A proline in a helical stretch of the target, a bacterial Dabb family protein, marked the binding site. Near it lay an asparagine, a small nonpolar patch of leucine and alanine, and several basic side chains.

Target sequence: MIQHVVVWKFKEGTEDLQNQFVEGLKGLVGQIDGIRSLHVGRNENPNETYDVSLVMEFDNMEDLSSYANDPRHLAVAKIAKENAEVRACVDFTI

Starting minibinder, 93 residues: SRAEHDRITREVKAEMSGELKRRQAEVIEEFARTGDPELFKERAFAVLREVLNKFQAILRARGVPASESVDDAKFDMYDYVQDLIEYVILLAQ

The predicted pose of the binder on its target:
């Protein structure tokens, strides 16, 4: 079971785009078959500086790669590509 | 090195972009025969997904790790296809 963990820092003033990004990612669960689970949201802790994080589960790296290259995911991911300043990602097995 | 990995990424991206352009021309020709914009969009994105998977597989085989350059290349190809779909559908109106 692959855990896909991502944290983003967005440009200042992009709260609406962050909300669109979060909701877009949630919408992928019913569209892209390989997604076993998704938890995604905006930071609630005012003492932390990053803005959005997700944890996703896939059966294997092939399913993760298929998700990553799916145009439906790329349409949503473009929001972060254009508006995030920092992206950190770790993919690990449990 | 990073410089070598970026050079390889640009080389493979150029090859994949050429394949993508050739295959999208075939999808456009099919659209001209069918007149079905939803089928056209579905087919164009299916080709993109196949090309992106091939792009990643080639880079993996050549030992190129994930990077911003690889990510940029994938979004450039996505943008090309998205722009093409929008343009072709606009002309069909």
């Amino acid at each position: 079971m692959i855990q896909h963990v991502v944290v983003w820092k967005f440009k200042e003033g992009t709260e609406d785009l962050q909300n669109q990004f979060v909701e877009g990612l949630k919408g992928l669960v019913g569209q892209i078959d390989g997604i076993r689970s998704l938890h995604v949201g905006r930071n609630e802790n005012p003492n932390e500086t990053y803005d959005v994080s997700l944890v996703m589960e896939f059966d294997n790296m092939e399913d993760l790669s298929s998700y990553a290259n799916d145009p439906r995911h790329l349409a949503v991911a473009k929001i972060a590509k254009e508006n995030a300043e920092v992206r950190a990602c770790v993919d690990f097995t449990i | 090195s990073r410089a070598e990995h970026d050079r390889i990424t640009r080389e493979v991206k150029a090859e994949m972009s050429g394949e993508l352009k050739r295959r999208q021309a075939e999808v456009i020709e099919e659209f001209a025969r069918t007149g079905d914009p939803e089928l056209f969009k579905e087919r164009a994105f299916a080709v993109l997904r196949e090309v992106l998977n091939k792009f990643q597989a080639i880079l993996r085989a050549r030992g190129v790790p994930a990077s911003e350059s690889v990510d940029d290349a994938k979004f450039d190809m996505y943008d090309y296809v998205q722009d093409l779909i929008e343009y072709v559908i606009l002309l069909a109106q």

All structures and effects described here were predicted by computation at the binding interface, and none was measured.

In the starting model, the binder's helix 2 faced target N69 and P71, while helix 3 reached N69 and ran along the target from L74 to K81. Each mutation was made on the working design, meaning the best one so far.

## Trial 1: Y78R

Binder Y78, on helix 3, lay against target L74 and A75 and was changed to arginine. The variant was predicted to be strongly affinity-lowering. No reliable pose emerged, perhaps because a flexible, charged side chain was a poor substitute for a ring on this nonpolar surface. The starting sequence remained the working design.

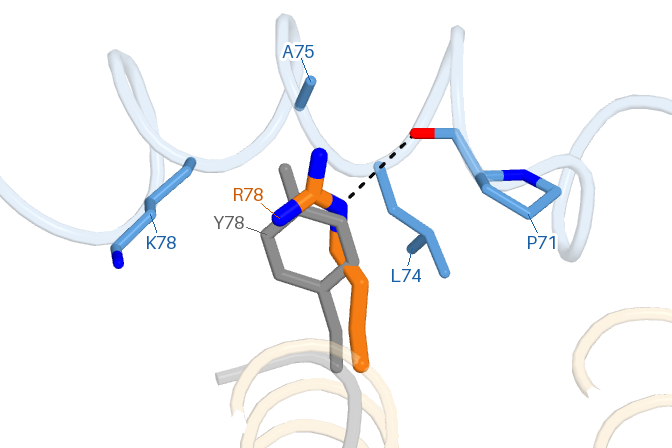
Y78R, with the old side chain in gray, the new one in orange, and target P71, L74, A75 and K78 in blue. Here and below, any dashes link polar atoms that lie close in one sampled model; a bond that most other predictions lack is treated as absent in the text.

## Trial 2: L52Q

On helix 2, binder L52 rested on target N69 and became glutamine. The L52Q variant lost predicted affinity and was set aside. Glutamine still touched N69, so leucine's nonpolar character or shape probably mattered, even beside a polar partner.

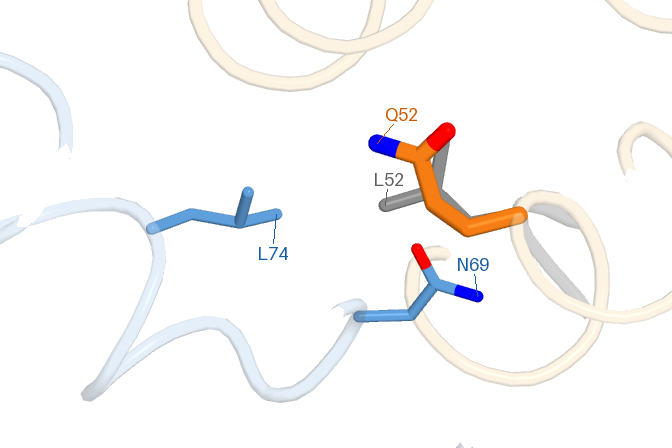
L52Q beside target N69 and L74.

## Trial 3: L52A

The same leucine against target N69 was shortened to alanine. L52A was computed to be unfavorable for binding. The N69 contact persisted, but a methyl group presumably filled the space less well, and leucine stayed.

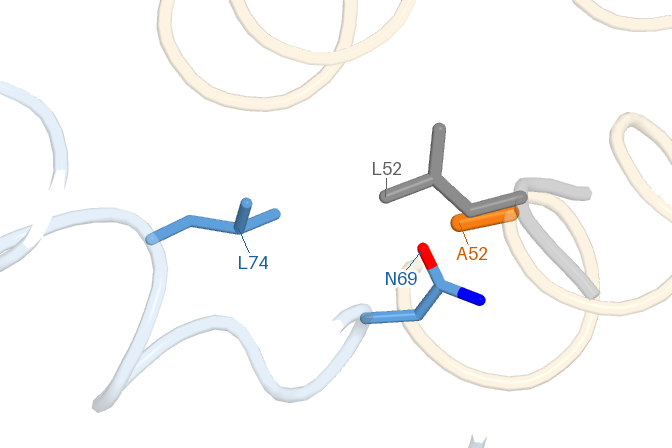
L52A with target N69 and L74.

## Trial 4: K54E

Binder K54, on helix 2, had no consistent contact with the target, and glutamate reversed its charge. The takeaway was that predicted binding held about steady. Glutamate also made no lasting contact, and binder R49 lost its packing against target P71 at little apparent cost. The mutation was not kept.

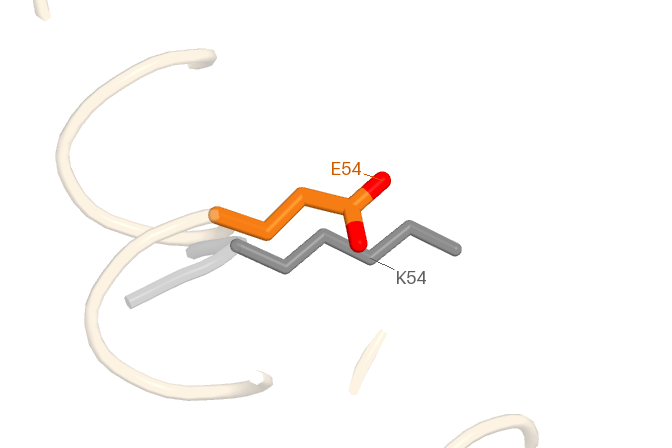
K54E, with no target residue near enough to draw.

## Trial 5: F75S

Binder F75, on helix 3, nestled among target L74, A77, K78 and K81 and was replaced by serine. The models classed F75S as sharply affinity-lowering. The binder could not be placed with confidence. A small hydroxyl side chain likely left bare the nonpolar patch and lysine stems that the ring had covered.

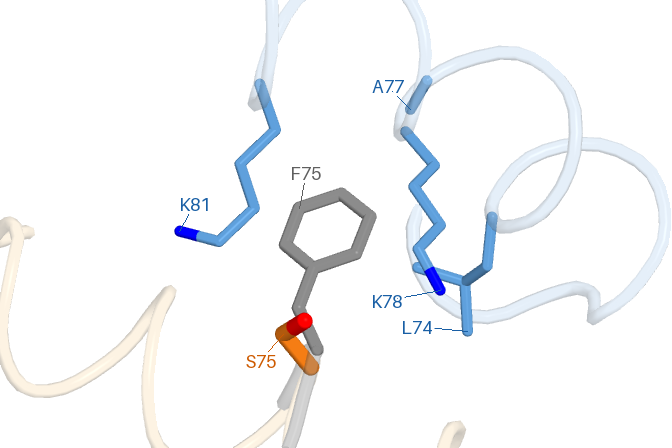
F75S among target L74, A77, K78 and K81.

## Trial 6: F75Q

Glutamine next replaced that ring between target L74, A77, K78 and K81. This variant lost a great deal of predicted affinity. Its pose was also uncertain, suggesting that extra length did not make a polar side chain suitable here. Phenylalanine stayed.

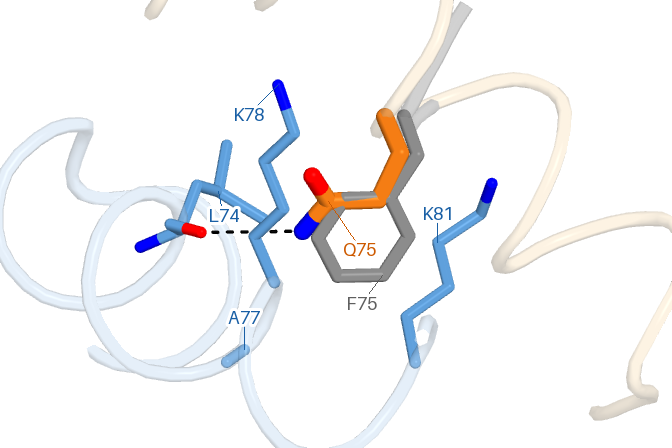
F75Q facing target L74, A77, K78 and K81.

## Trial 7: E29R

Binder E29, on helix 1, had no regular partner on the target and became arginine. E29R was roughly neutral for modelled binding and was not carried forward. Arginine found no partner either, probably being too far from the interface for its charge to matter.

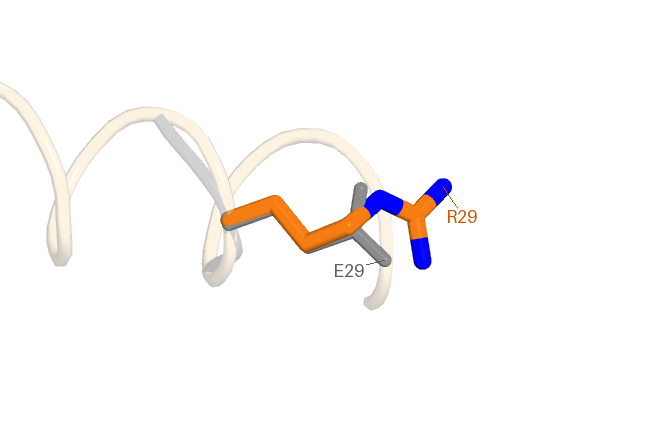
E29R, with the old binder overlaid on the new pose and no target residue close enough to show.

## Trial 8: L48Y

Binder L48, on helix 2, only grazed target P71 and was enlarged to tyrosine. Predicted binding deteriorated. The tyrosine did reach target L74, so the contacts alone did not explain the loss, though its bulk may have crowded neighboring side chains. Leucine was retained.

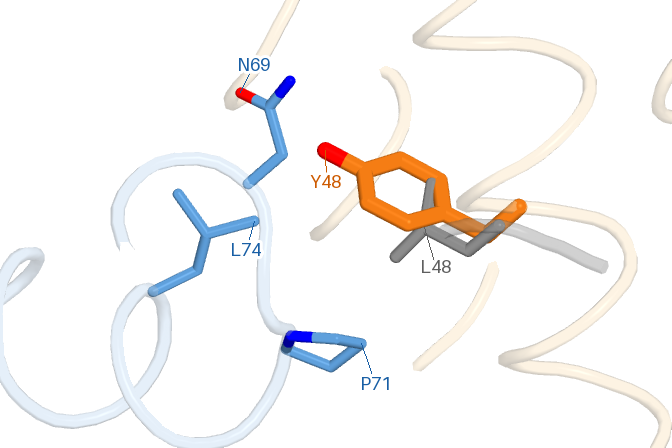
L48Y near target N69, P71 and L74.

## Trial 9: R49A

Binder R49, on helix 2, leaned on target P71 close to the positive charge of target R72, and was cut back to alanine. The variant was predicted to be affinity-enhancing and became the working design. Alanine kept the P71 contact, so the gain plausibly came from relieving repulsion between the arginines.

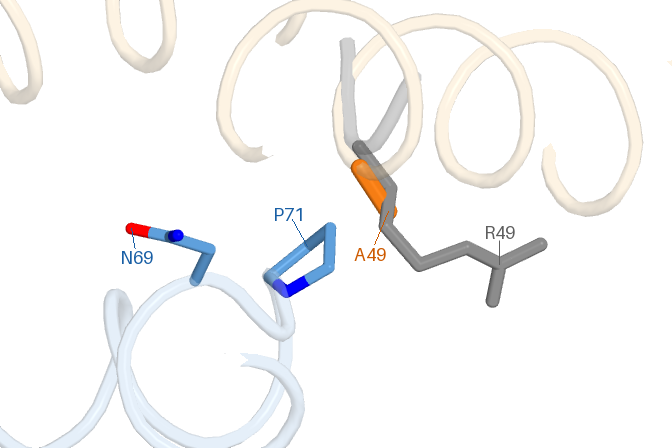
R49A beside target N69 and P71.

## Trial 10: F75L

With A49 in place, binder F75 still touched target L74, A77, K78 and K81, and was changed to leucine. The variant lost much of its computed affinity and was dropped. Leucine held L74 and K81 but missed A77 and K78, while binder E68 replaced binder D71 in a salt bridge to target K81. Hydrophobicity without the ring's breadth seemed insufficient.

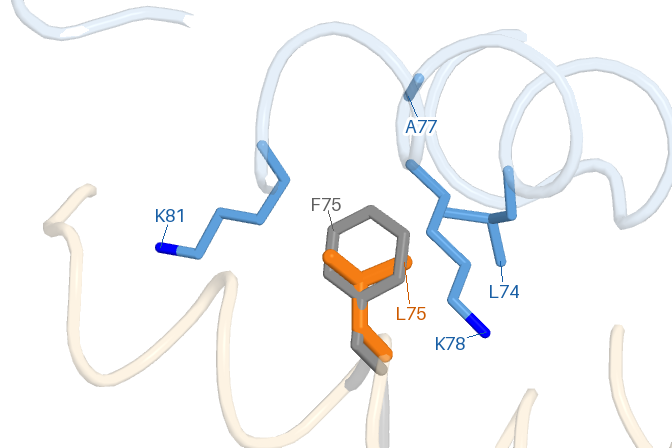
F75L with target L74, A77, K78 and K81.

## Trial 11: L52Y

Tyrosine took the place of binder L52 against target N69. L52Y was highly unfavorable for predicted binding, and no dependable pose resulted. The ring may have been too large. Taken with glutamine and alanine, this suggested a space suited to a medium-sized nonpolar residue.

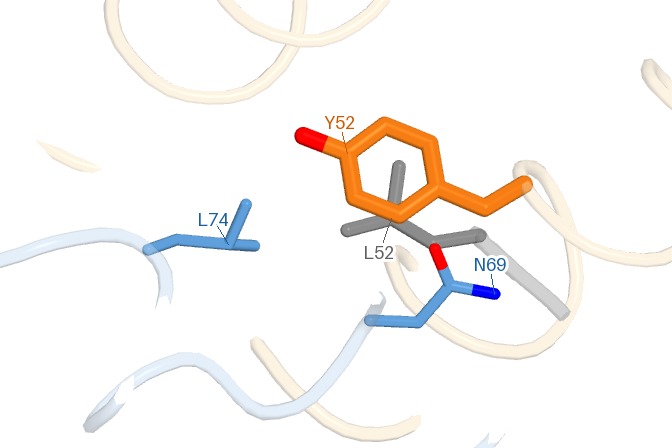
L52Y next to target N69 and L74.

## Trial 12: Y78R

Binder Y78, now touching target P71 as well as L74 and A75, was changed to arginine in the A49 background. The takeaway was that modelled binding deteriorated severely. The pose was again unresolved, so removing a positive charge at binder position 49 apparently did not make one tolerable here.

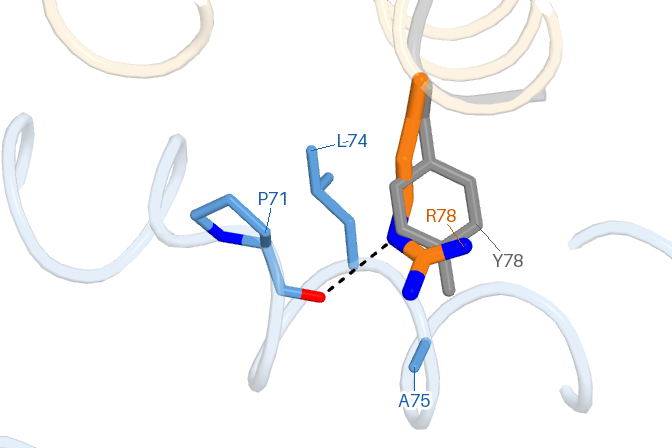
Y78R over target P71, L74 and A75.

## Trial 13: F75R

Arginine replaced binder F75 amid target L74, A77, K78 and K81. The calculation marked this variant as strongly affinity-lowering and gave no trustworthy placement. Besides removing the ring, the mutation likely put a positive charge uncomfortably near the target's lysines.

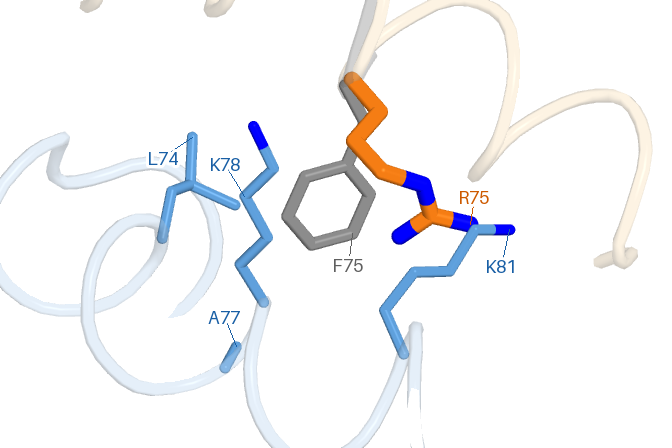
F75R superimposed on the earlier design's pose, with target L74, A77, K78 and K81.

## Trial 14: Y78E

Binder Y78, lying across target P71, L74 and A75, became glutamate. The variant suffered a large loss of predicted affinity, and its position on the target was uncertain. With either charge faring badly, the likeliest reading was that this patch needed nonpolar cover. The working design still carried only R49A.

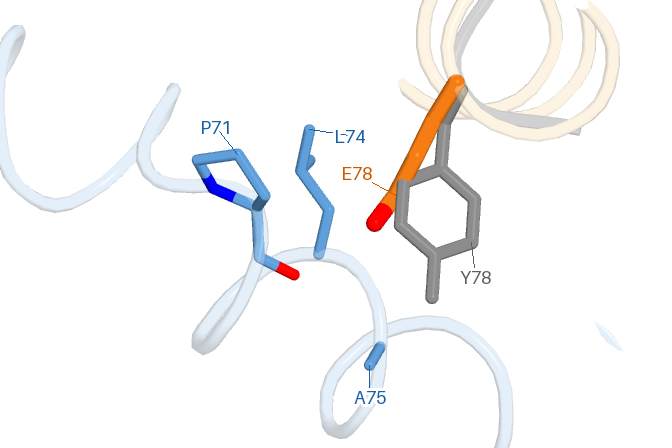
Y78E beside target P71, L74 and A75.

## Trial 15: F45N

Binder F45, on helix 2, rested against target P71 and was replaced by asparagine. F45N was computed to be highly favorable for binding and joined the working design. Asparagine still touched P71, and binder N53 gained packing against target N69. A smaller residue may have let helix 2 settle better, although the contacts hardly explained so large a gain.

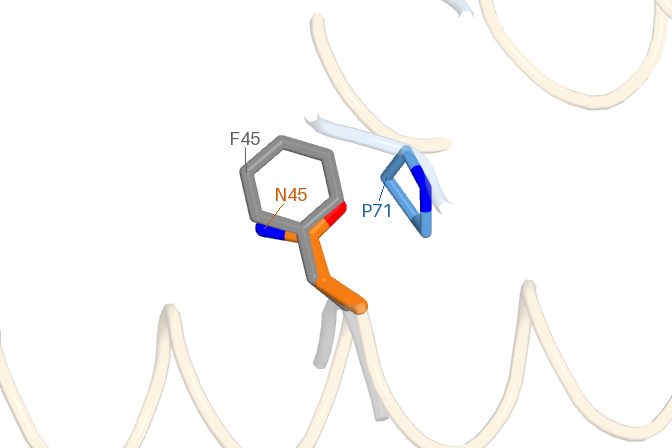
F45N against target P71.

## Trial 16: Q56T

Binder Q56, on helix 2, was hydrogen-bonded to target N69 in the working design and became threonine. Predicted binding improved, and the mutation was kept. Threonine preserved the hydrogen bond, while binder N53 gave up its added packing on N69. The shorter side chain perhaps sacrificed less flexibility in making the bond.

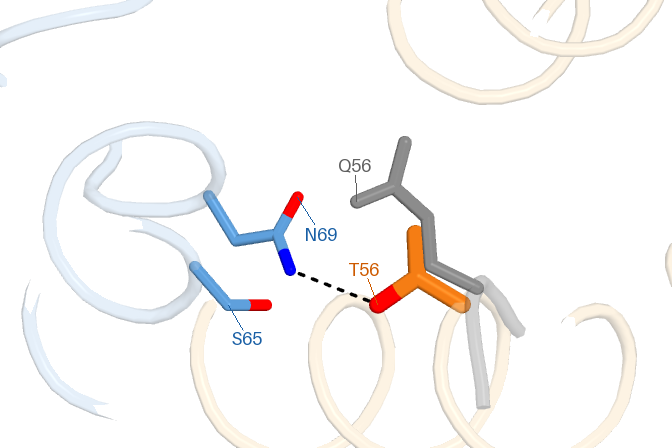
Q56T near target S65 and N69.

## Trial 17: T56L

The new binder T56, with its hydrogen bond to target N69, was exchanged for leucine. T56L was predicted to be severely affinity-lowering. Leucine merely brushed N69, and its side chain cannot hydrogen-bond. The bond that both glutamine and threonine made therefore seemed important, and threonine stayed.

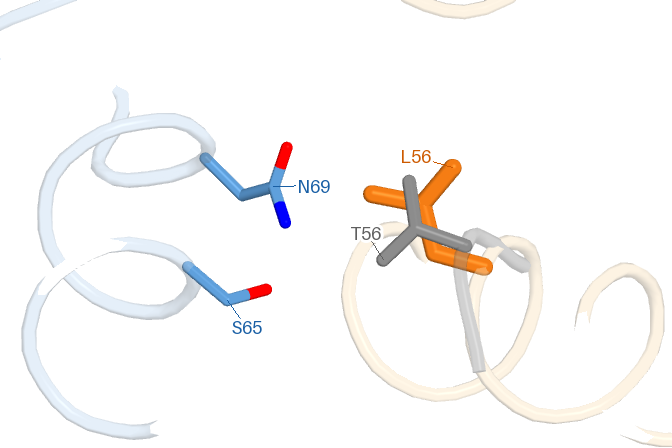
T56L with target S65 and N69.

## Trial 18: F75V

Valine replaced binder F75 in its seat among target L74, A77, K78 and K81. The variant lost heavily in modelled affinity and was not kept. Valine touched only K78 and K81, and new packing of binder Y78 against target K78 did not compensate. Like leucine, valine was probably too small to span the patch.

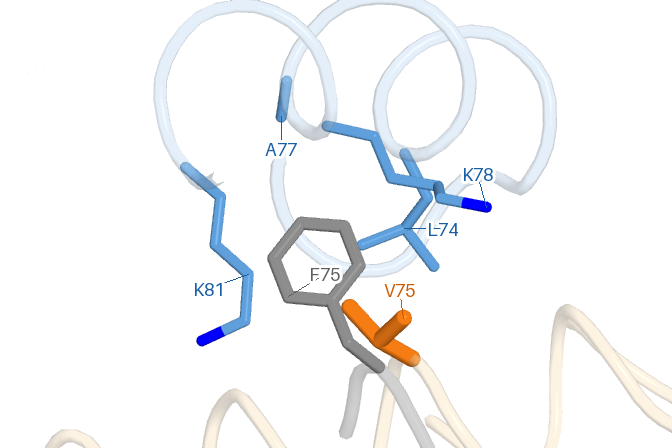
F75V among target L74, A77, K78 and K81.

## The resulting design

The best design carried F45N, R49A and Q56T. It ranked far above the start in predicted binding, and its interface was modelled with confidence.

Final sequence: SRAEHDRITREVKAEMSGELKRRQAEVIEEFARTGDPELFKERANAVLAEVLNKFTAILRARGVPASESVDDAKFDMYDYVQDLIEYVILLAQ

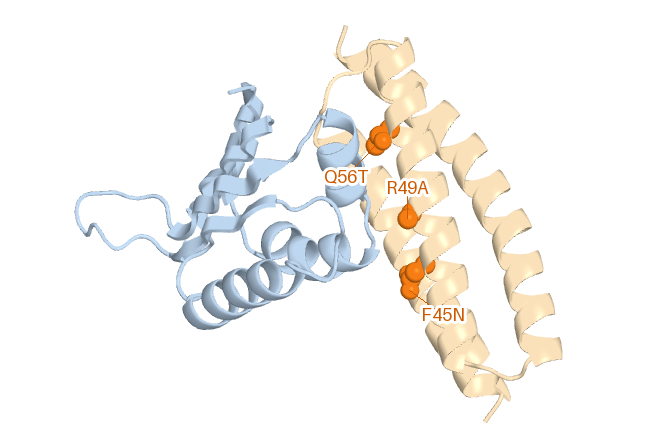
The whole final complex, with the target in pale blue, the binder in pale orange and the side chains changed by F45N, R49A and Q56T as orange spheres.

## What this target wants

On binder helix 3, the predictions favored aromatic rings: F75 across target L74, A77, K78 and K81, and Y78 over target P71, L74 and A75. Polar, charged and aliphatic replacements were all very costly at position 75. Only charged ones were tried at 78, so the need for tyrosine itself was less certain. Acidic residues flanked the rings, with binder D71 and D72 paired to target K81 and binder D79 to target K78, though none was mutated.

Around target N69, the models favored hydrogen bonding from binder position 56, with threonine ahead of glutamine, alongside untested bonds from binder N53 and K74. Leucine was the best fit tried at binder position 52. Against target P71, they preferred the modest side chains of binder N45, L48 and A49. Charge reversals away from the interface, at binder positions 29 and 54, made little difference.

The predictions argued against bulky aromatics at binder positions 45, 48 and 52, positive charge near target R72, losing the hydrogen bond at position 56, and giving up either ring on helix 3.